The chemical problem at this site was how to cover exposed hydrophobic side chains while satisfying the polar groups between them. The target was a chalcone isomerase domain-containing protein from Flavobacterium, or possibly one domain of it. Its strands presented Tyr25 and Phe43 alongside Ser27 and Lys70, while one loop carried Phe48 and Gln49 and another carried Leu113, Phe114 and Tyr115.

Target sequence: MRLFIISSFILFFSSISAQENKIDYISFKYDISNIVFSDVEIFIVKSFQQSNYYDVTVKYYKFKDQVEKKLKLSPDEFNKILVQFKNIKNDDLFESFESGLDGATTSIEVGTLFYNSINYSIWGLHKEQTNKGSKEFLKTIQMILKIADIKISDFN

Starting minibinder, 77 residues: SEARREQNEAIERSAGSALRLLRRASPDVTARRRGNTVIFRGPARDPDAELVLITRYDDRGRVVSVSREERPREPAQ

In silico complex, binder last:
């Protein structure tokens, strides 16, 4: 085995460790307040079992029955979502603020286990809006839904 | 003292938040506080072992270290 290959492997692990961020979880919620059995929750958290993976819990409804499925997400996949989340600009979100009846609220929260979090919660957001003020937020939603293999007509 | 009361409230809030988040993915996780240390326990892949997350707090109730250990499972209670 070449000594150069071992050195490259060590540097690779150091780079991955140096790139690891302080964010432990991403929580997605979609809720239509006037429609029962419409909630979708996707929770992604660093695995307690130290498997270098993130645990994904997806809760949604088939008809009236709440379904839960679980899957695993790699650190690279988690970081891609986080990078996209960090592209969200507050000014764009302010332009998306609306109110009304019979709409859905979509929220994304990221944070640490211990108390720090950032939460965006937007009412009435969907992919067909001509106002693209929430472009980066929509992209983040779509990445999370793709990872969870969930379709919500407002977004995909 | 008031400072100690504020420290205790900060530790309890921080540990409570962590426990709720950990339990969303791993319902069997428990927490026990020992002074300025909170110990989270949960299942490991090895059924004869458990994972322990040891969280230490400073005198202002801020997290200053987090370490993980795999230990032999404690006897059943």
């Amino acid at each position: 085995m070449r000594l150069f290959i071992i050195s490259s492997f060590i540097l690779f692990f150091s780079s991955i460790s140096a790139q690891e961020n302080k964010i432990d979880y991403i929580s997605f919620k979609y809720d239509i307040s006037n429609i029962v059995f419409s909630d979708v929750e996707i929770f992604i958290v660093k695995s307690f079992q130290q498997s270098n993976y993130y645990d994904v819990t997806v809760k949604y409804y088939k008809f009236k029955d709440q379904v839960e499925k679980k899957l695993k997400l790699s650190p690279d996949e988690f970081n891609k979502i986080l990078v996209q989340f960090k592209n969200i600009k507050n000014d764009d979100l302010f332009e998306s603020f609306e109110s009304g009846l019979d709409g859905a609220t979509t929220s994304i929260e990221v944070g640490t286990l211990f108390y720090n979090s950032i939460n965006y919660s937007i009412w009435g957001l969907h992919k067909e809006q001509t106002n693209k003020g929430s472009k980066e937020f929509l992209k983040t939603i779509q990445m999370i839904l793709k990872i969870a293999d969930i379709k919500i007509s407002d977004f995909n | 003292s008031e400072a100690r009361r504020e420290q205790n409230e900060a530790i309890e809030r921080s540990a409570g938040s962590a426990l709720r988040l950990l339990r969303r993915a791993s319902p069997d996780v428990t927490a026990r506080r020992r002074g300025n240390t909170v110990i989270f326990r949960g299942p490991a892949r090895d059924p004869d072992a458990e994972l322990v997350l040891i969280t230490r707090y400073d005198d202002r109730g801020r997290v200053v270290s987090v370490s993980r250990e795999e230990r032999p499972r404690e006897p059943a209670q």

The binder laid its first helix across the target's Tyr25, Phe43 and Leu113, and its strands met Phe48 and Phe114. Each design was built on the current lead, initially the starting sequence, and compared with it. Every structure and binding effect described here was computed, not measured.

## Design 1: L21F

L21F likely made a much poorer binder than the current lead. Leu21, on the binder's first helix, had nestled among the target's Tyr25, Phe43 and Leu113. With phenylalanine there, the complex could not be modelled reliably, so no new contacts could be read. A rigid ring was plausibly too bulky for that space, and leucine stayed.

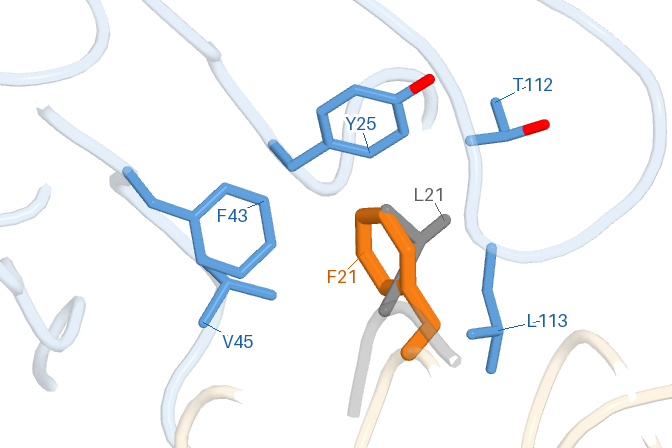
L21F near the target's Tyr25, Phe43 and Leu113, with the old side chain in gray, the new one in orange and target residues in blue. Here and below, any dashes link polar atoms that lie close in one sampled model; the text counts only contacts that most of the models share.

## Design 2: R24H

Predicted affinity was compromised by R24H. Arg24, a turn further along the helix, had hydrogen-bonded to the target's Ser27 and lain against Phe43. Histidine kept the Phe43 contact but lost the hydrogen bond, probably for lack of reach. The backbone bond from the binder's Ala25 to the target's Lys70 also disappeared.

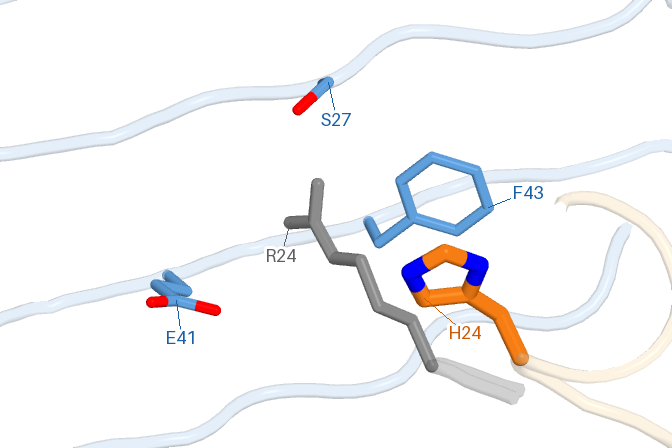
R24H beside the target's Ser27, Glu41 and Phe43.

## Design 3: R24G

One would expect the R24G variant to bind more weakly than the current lead. Glycine gave up both the Ser27 bond and the Phe43 contact. New backbone hydrogen bonds, from Gly24 to the target's Thr57 and from the binder's Pro43 to the target's Gln49, apparently did not compensate. Both replacements lost the Ser27 bond, suggesting that arginine's long reach and polar tip mattered, and Arg24 was retained.

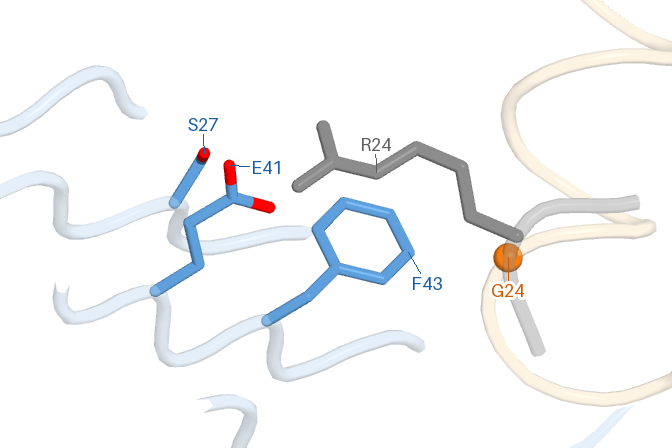
R24G with the target's Ser27, Glu41 and Phe43.

## Design 4: S17R

S17R made the binder engage the target far better in the prediction. Ser17, on the first helix, had only grazed the target's Leu113. Arginine hydrogen-bonded to Tyr25 and to the backbone of Thr112, Leu113 and Asn116, while resting against Leu113, Phe114 and Tyr115.

A guanidinium group can donate several hydrogen bonds at once, which suits a loop with exposed carbonyls, and the carbon chain behind it can cover hydrophobic surface. That combination probably explained the gain, even though the binder's Arg24 now sat near the like charge of the target's Lys29. This design became the current lead.

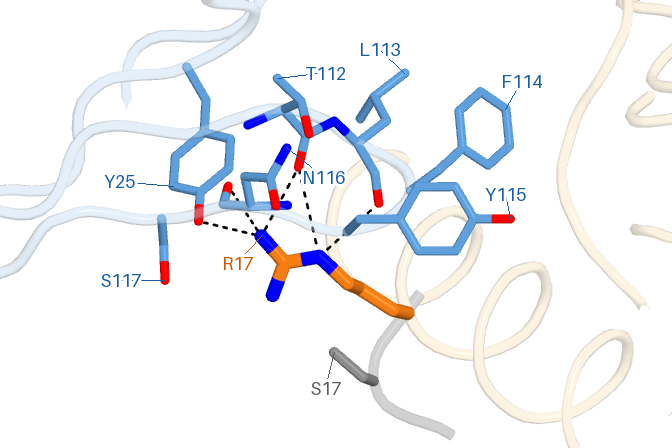
S17R beside the target's Tyr25 and the stretch from Thr112 to Ser117.

## Design 5: E6R

With E6R, the binder was likely on par with the current lead. Position 6 lay early in the first helix, where neither glutamate nor arginine made lasting contact with the target. Reversing a charge so far from the interface appeared to matter little, and the mutation was not kept.

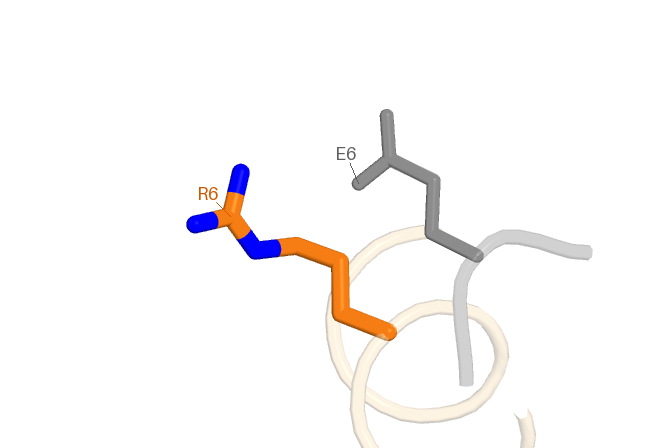
E6R, with no target residue close enough to be drawn.

## Design 6: L22A

Computed affinity fell with L22A. The binder's helical Leu22 had bridged the target's Phe48 and Leu113, one from each loop, and alanine reached neither. A hydrogen bond from the binder's Arg68 to the backbone of the target's Ser47 was also lost. The simplest reading was that a methyl group left too much hydrophobic surface uncovered, so Leu22 stayed.

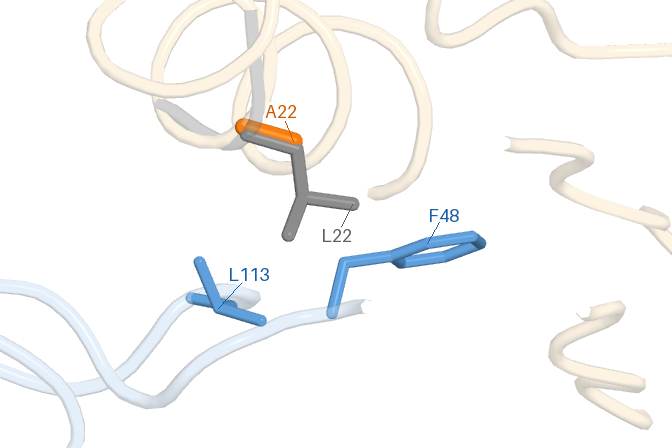
L22A with the target's Phe48 and Leu113.

## Design 7: L51I

The L51I variant would be expected to bind more tightly than the current lead. Leu51, on the binder's third strand, had touched the target's Phe48 and Gln49, whereas isoleucine touched only Phe48. The bond from the binder's Arg68 to the target's Ser47 vanished here too, so losing it was not necessarily costly.

The contacts alone did not explain the improvement. Beta-branched residues generally favor strands, so isoleucine may have steadied the sheet or fitted the ring better. The current lead now carried S17R+L51I.

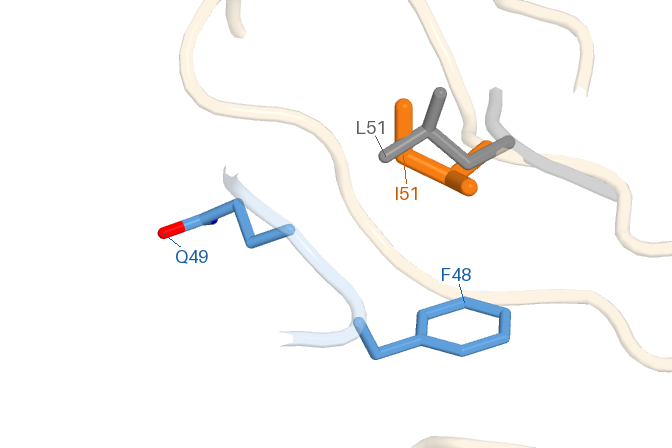
L51I next to the target's Phe48 and Gln49.

## Design 8: T55V

T55V left modelled binding essentially unchanged. Thr55, also on the third strand, lay against the target's Phe114, and the similarly shaped valine did likewise, suggesting that the hydroxyl was dispensable. The binder's Ser14 gained a hydrogen bond to the Phe114 backbone without evident benefit. Threonine was retained.

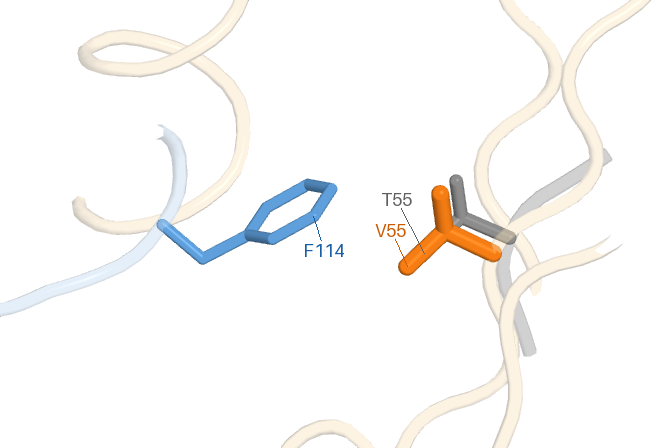
T55V beside the target's Phe114.

## Design 9: S14T

S14T likely gave a binder about as good as the current lead. Ser14, on the first helix, touched the target's Tyr115, and threonine reached Phe114 as well. However, the binder's Ala18 lost a backbone hydrogen bond to the target's Leu113, and its Phe40 lost contact with Phe114. The gain and losses may have cancelled, and serine stayed.

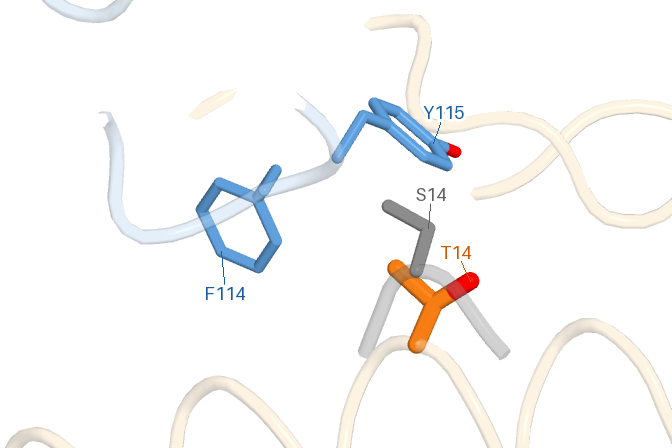
S14T with the target's Phe114 and Tyr115.

## Design 10: R23Q

Predicted affinity was unaltered by R23Q. Although the binder's Arg23 sat between two interface residues on the helix, it had no persistent target contact, and neither did glutamine. Neighboring helical residues point in different directions, which probably explained the tolerance. The mutation was not carried forward.

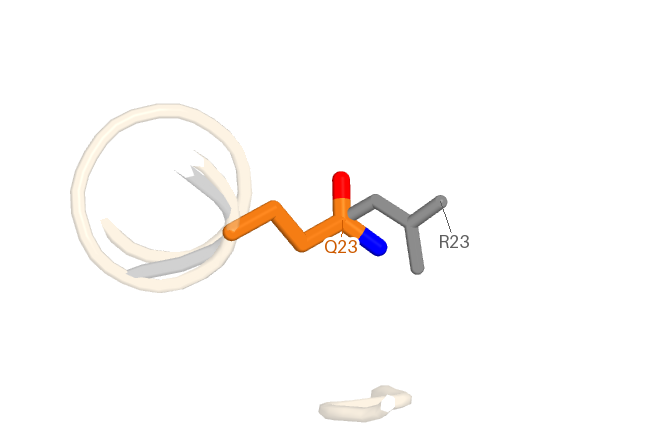
R23Q, with no target residue near enough to appear.

## Design 11: S26V

One would expect the S26V variant to bind about as tightly as the current lead. Ser26, in the loop after the binder's first helix, brushed the target's Phe48 and Asp55, while valine brushed only Phe48. The binder's Pro43 gained a backbone bond to the target's Gln49. Position 26 seemed too peripheral for extra hydrophobicity to pay, and serine remained.

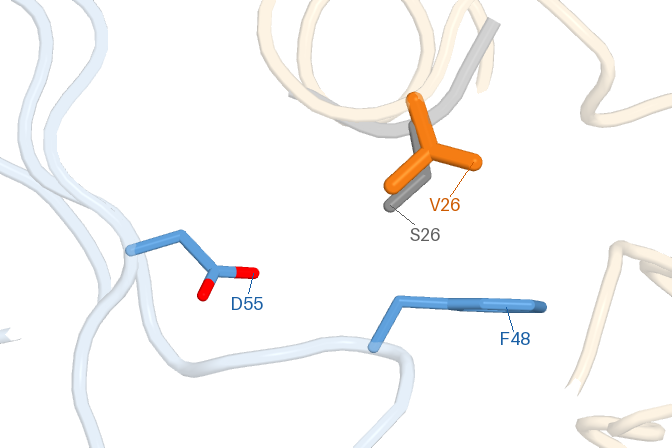
S26V near the target's Phe48 and Asp55.

## Design 12: P43V

P43V made the binder no better or worse in the calculation. Pro43, on the binder's second strand, had only a glancing contact with the target's Gln49, as did valine. Neither proline's ring nor valine's branching seemed to offer an advantage here, and the current lead stood.

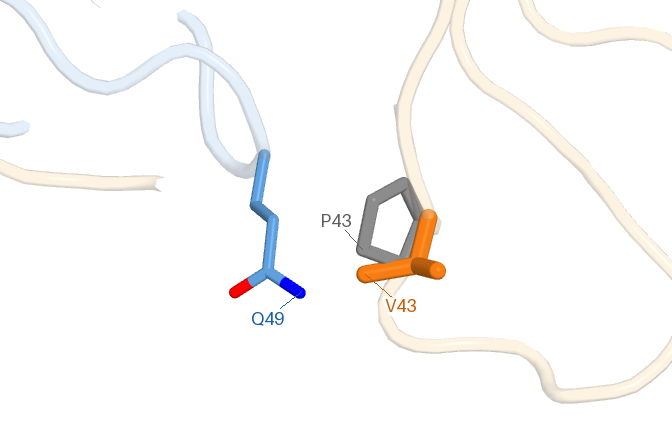
P43V beside the target's Gln49.

## Design 13: T55I

The T55I design was likely level with the current lead. Isoleucine preserved the contact between this strand position and the target's Phe114, although the binder's Phe40 lost its own contact with that ring. Threonine, valine and isoleucine thus appeared interchangeable, with no reward for added hydrophobic bulk. Thr55 stayed.

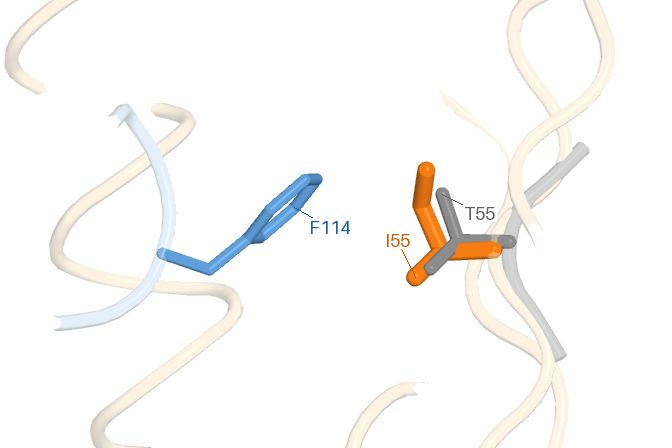
T55I with the target's Phe114.

## Design 14: L21M

Computed affinity held steady with L21M. Methionine kept leucine's contacts with the target's Tyr25 and Phe43 but not Leu113, and the backbone bond from the binder's Pro43 to the target's Gln49 appeared again. Its flexible chain could presumably adapt to a space that phenylalanine's ring could not. With nothing gained overall, Leu21 was kept.

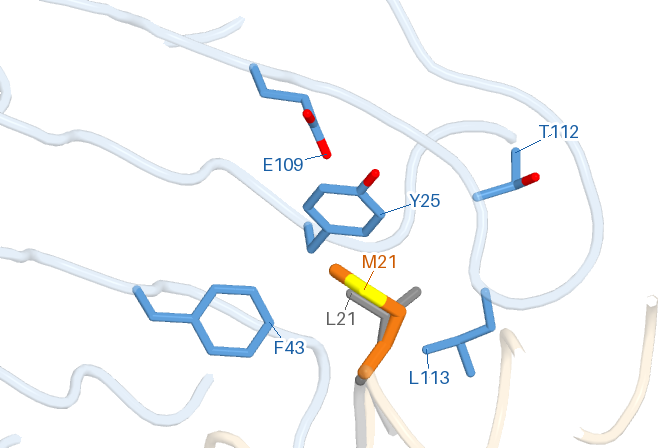
L21M among the target's Tyr25, Phe43, Thr112 and Leu113.

## Design 15: R45A

The R45A variant would be expected to bind much like the current lead. Arg45, in a binder loop, had rested against the target's Gln49 and Gln50, which alanine only skimmed. Unlike the arginines at 17 and 24, it had made no hydrogen bond to the target, perhaps explaining why it was expendable. The mutation was not adopted.

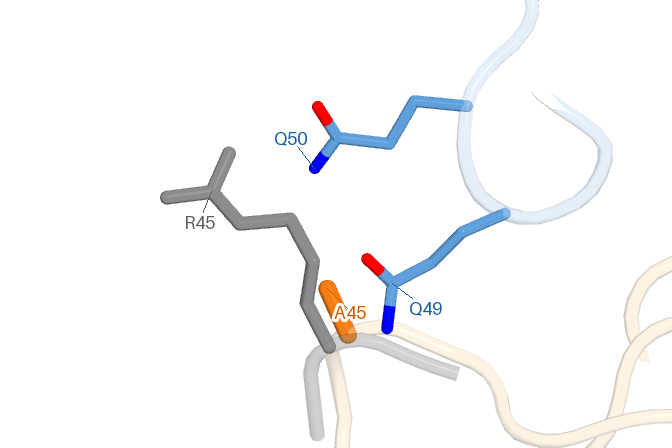
R45A near the target's Gln49 and Gln50.

## Design 16: R62H

R62H made no appreciable difference to predicted binding. Arginine and histidine at this binder loop position both made only slight contact with the target's Tyr115. Either can interact favorably with an aromatic ring, but neither seemed placed to do so, and Arg62 remained.

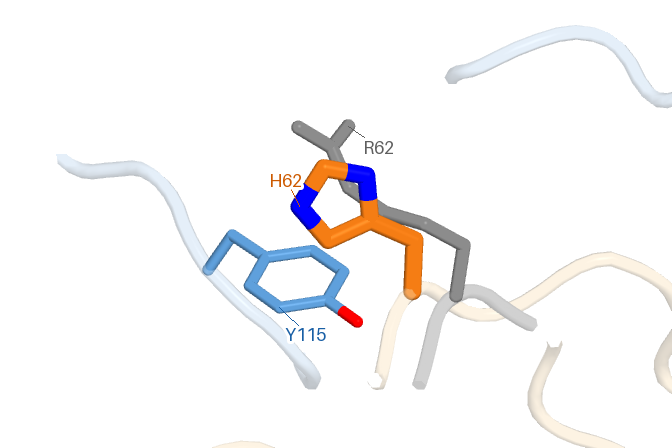
R62H beside the target's Tyr115.

## Design 17: A44L

A44L likely produced a poorer binder than the current lead. Ala44, in the loop after the binder's second strand, had made a backbone hydrogen bond to the target's Gln49. Leucine replaced that bond with side-chain contact, and the binder's Arg45 lost touch with the target's Gln50. Since shortening Arg45 had been tolerated, the missing hydrogen bond was the likelier cause, perhaps because leucine's bulk shifted the loop. Alanine stayed.

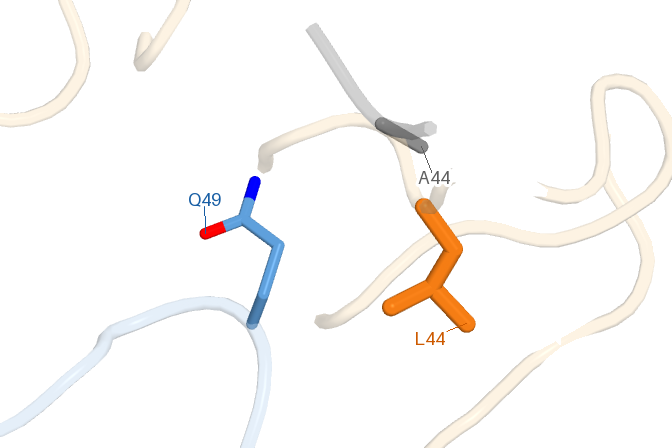
A44L next to the target's Gln49.

## Design 18: A18V

Predicted affinity was about the same with A18V. Valine kept this helix position's contacts with the target's Leu113 and Phe114, but lost the backbone hydrogen bond to Leu113. The binder's Ser14 also lost contact with the target's Tyr115, and its Arg17 no longer lay against Leu113 and Phe114. Valine's larger surface may have offset those losses, but the mutation was not kept.

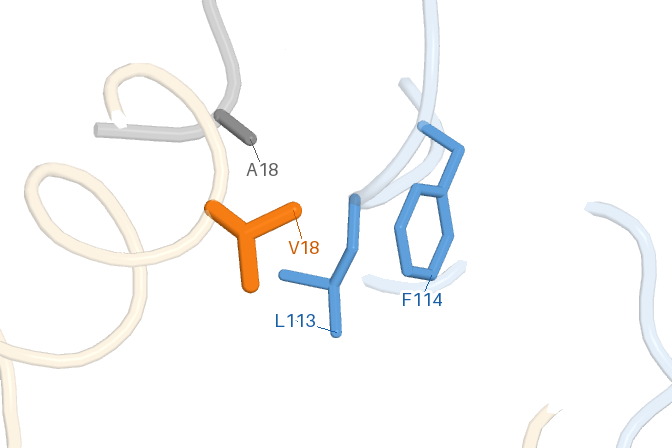
A18V with the target's Leu113 and Phe114.

## What the predictions favored

The best design overall was S17R+L51I, predicted to bind far better than the starting sequence, with a confidently modelled interface.

Its sequence: SEARREQNEAIERSAGRALRLLRRASPDVTARRRGNTVIFRGPARDPDAEIVLITRYDDRGRVVSVSREERPREPAQ

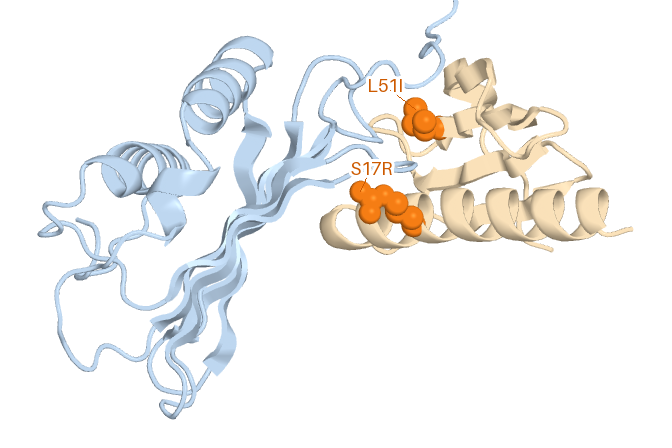
The whole final complex, with the target in pale blue, the binder in pale orange and the side chains changed by S17R+L51I as orange spheres.

The predictions favored a helix combining long hydrogen-bond donors with medium-sized hydrophobic residues. Arginine at binder position 17 gave the largest gain, apparently by satisfying Tyr25 and the backbone of the target's Thr112 to Asn116 loop. Arginine was also preferred at 24, reaching the target's Ser27 across Phe43. Between them, position 21 accepted leucine or methionine, while leucine at 22 spanned the target's Phe48 and Leu113.

Beyond the helix, isoleucine was favored at binder position 51, against the target's Phe48, and alanine at 44, where the backbone bonded to Gln49. The binder's Val29, Phe40, Leu53, Val63, Val66 and Arg68 also contacted the target's loops, but were never varied. Position 55 accepted all three beta-branched residues beside the target's Phe114.

The changes to avoid, on these predictions, were an aromatic ring at 21, shorter side chains at 22 or 24, and added bulk at 44. The mutations tried at 14 and 18 merely traded contacts, and those at the remote or peripheral positions 6, 23, 26, 43, 45 and 62 left predicted binding about where it was.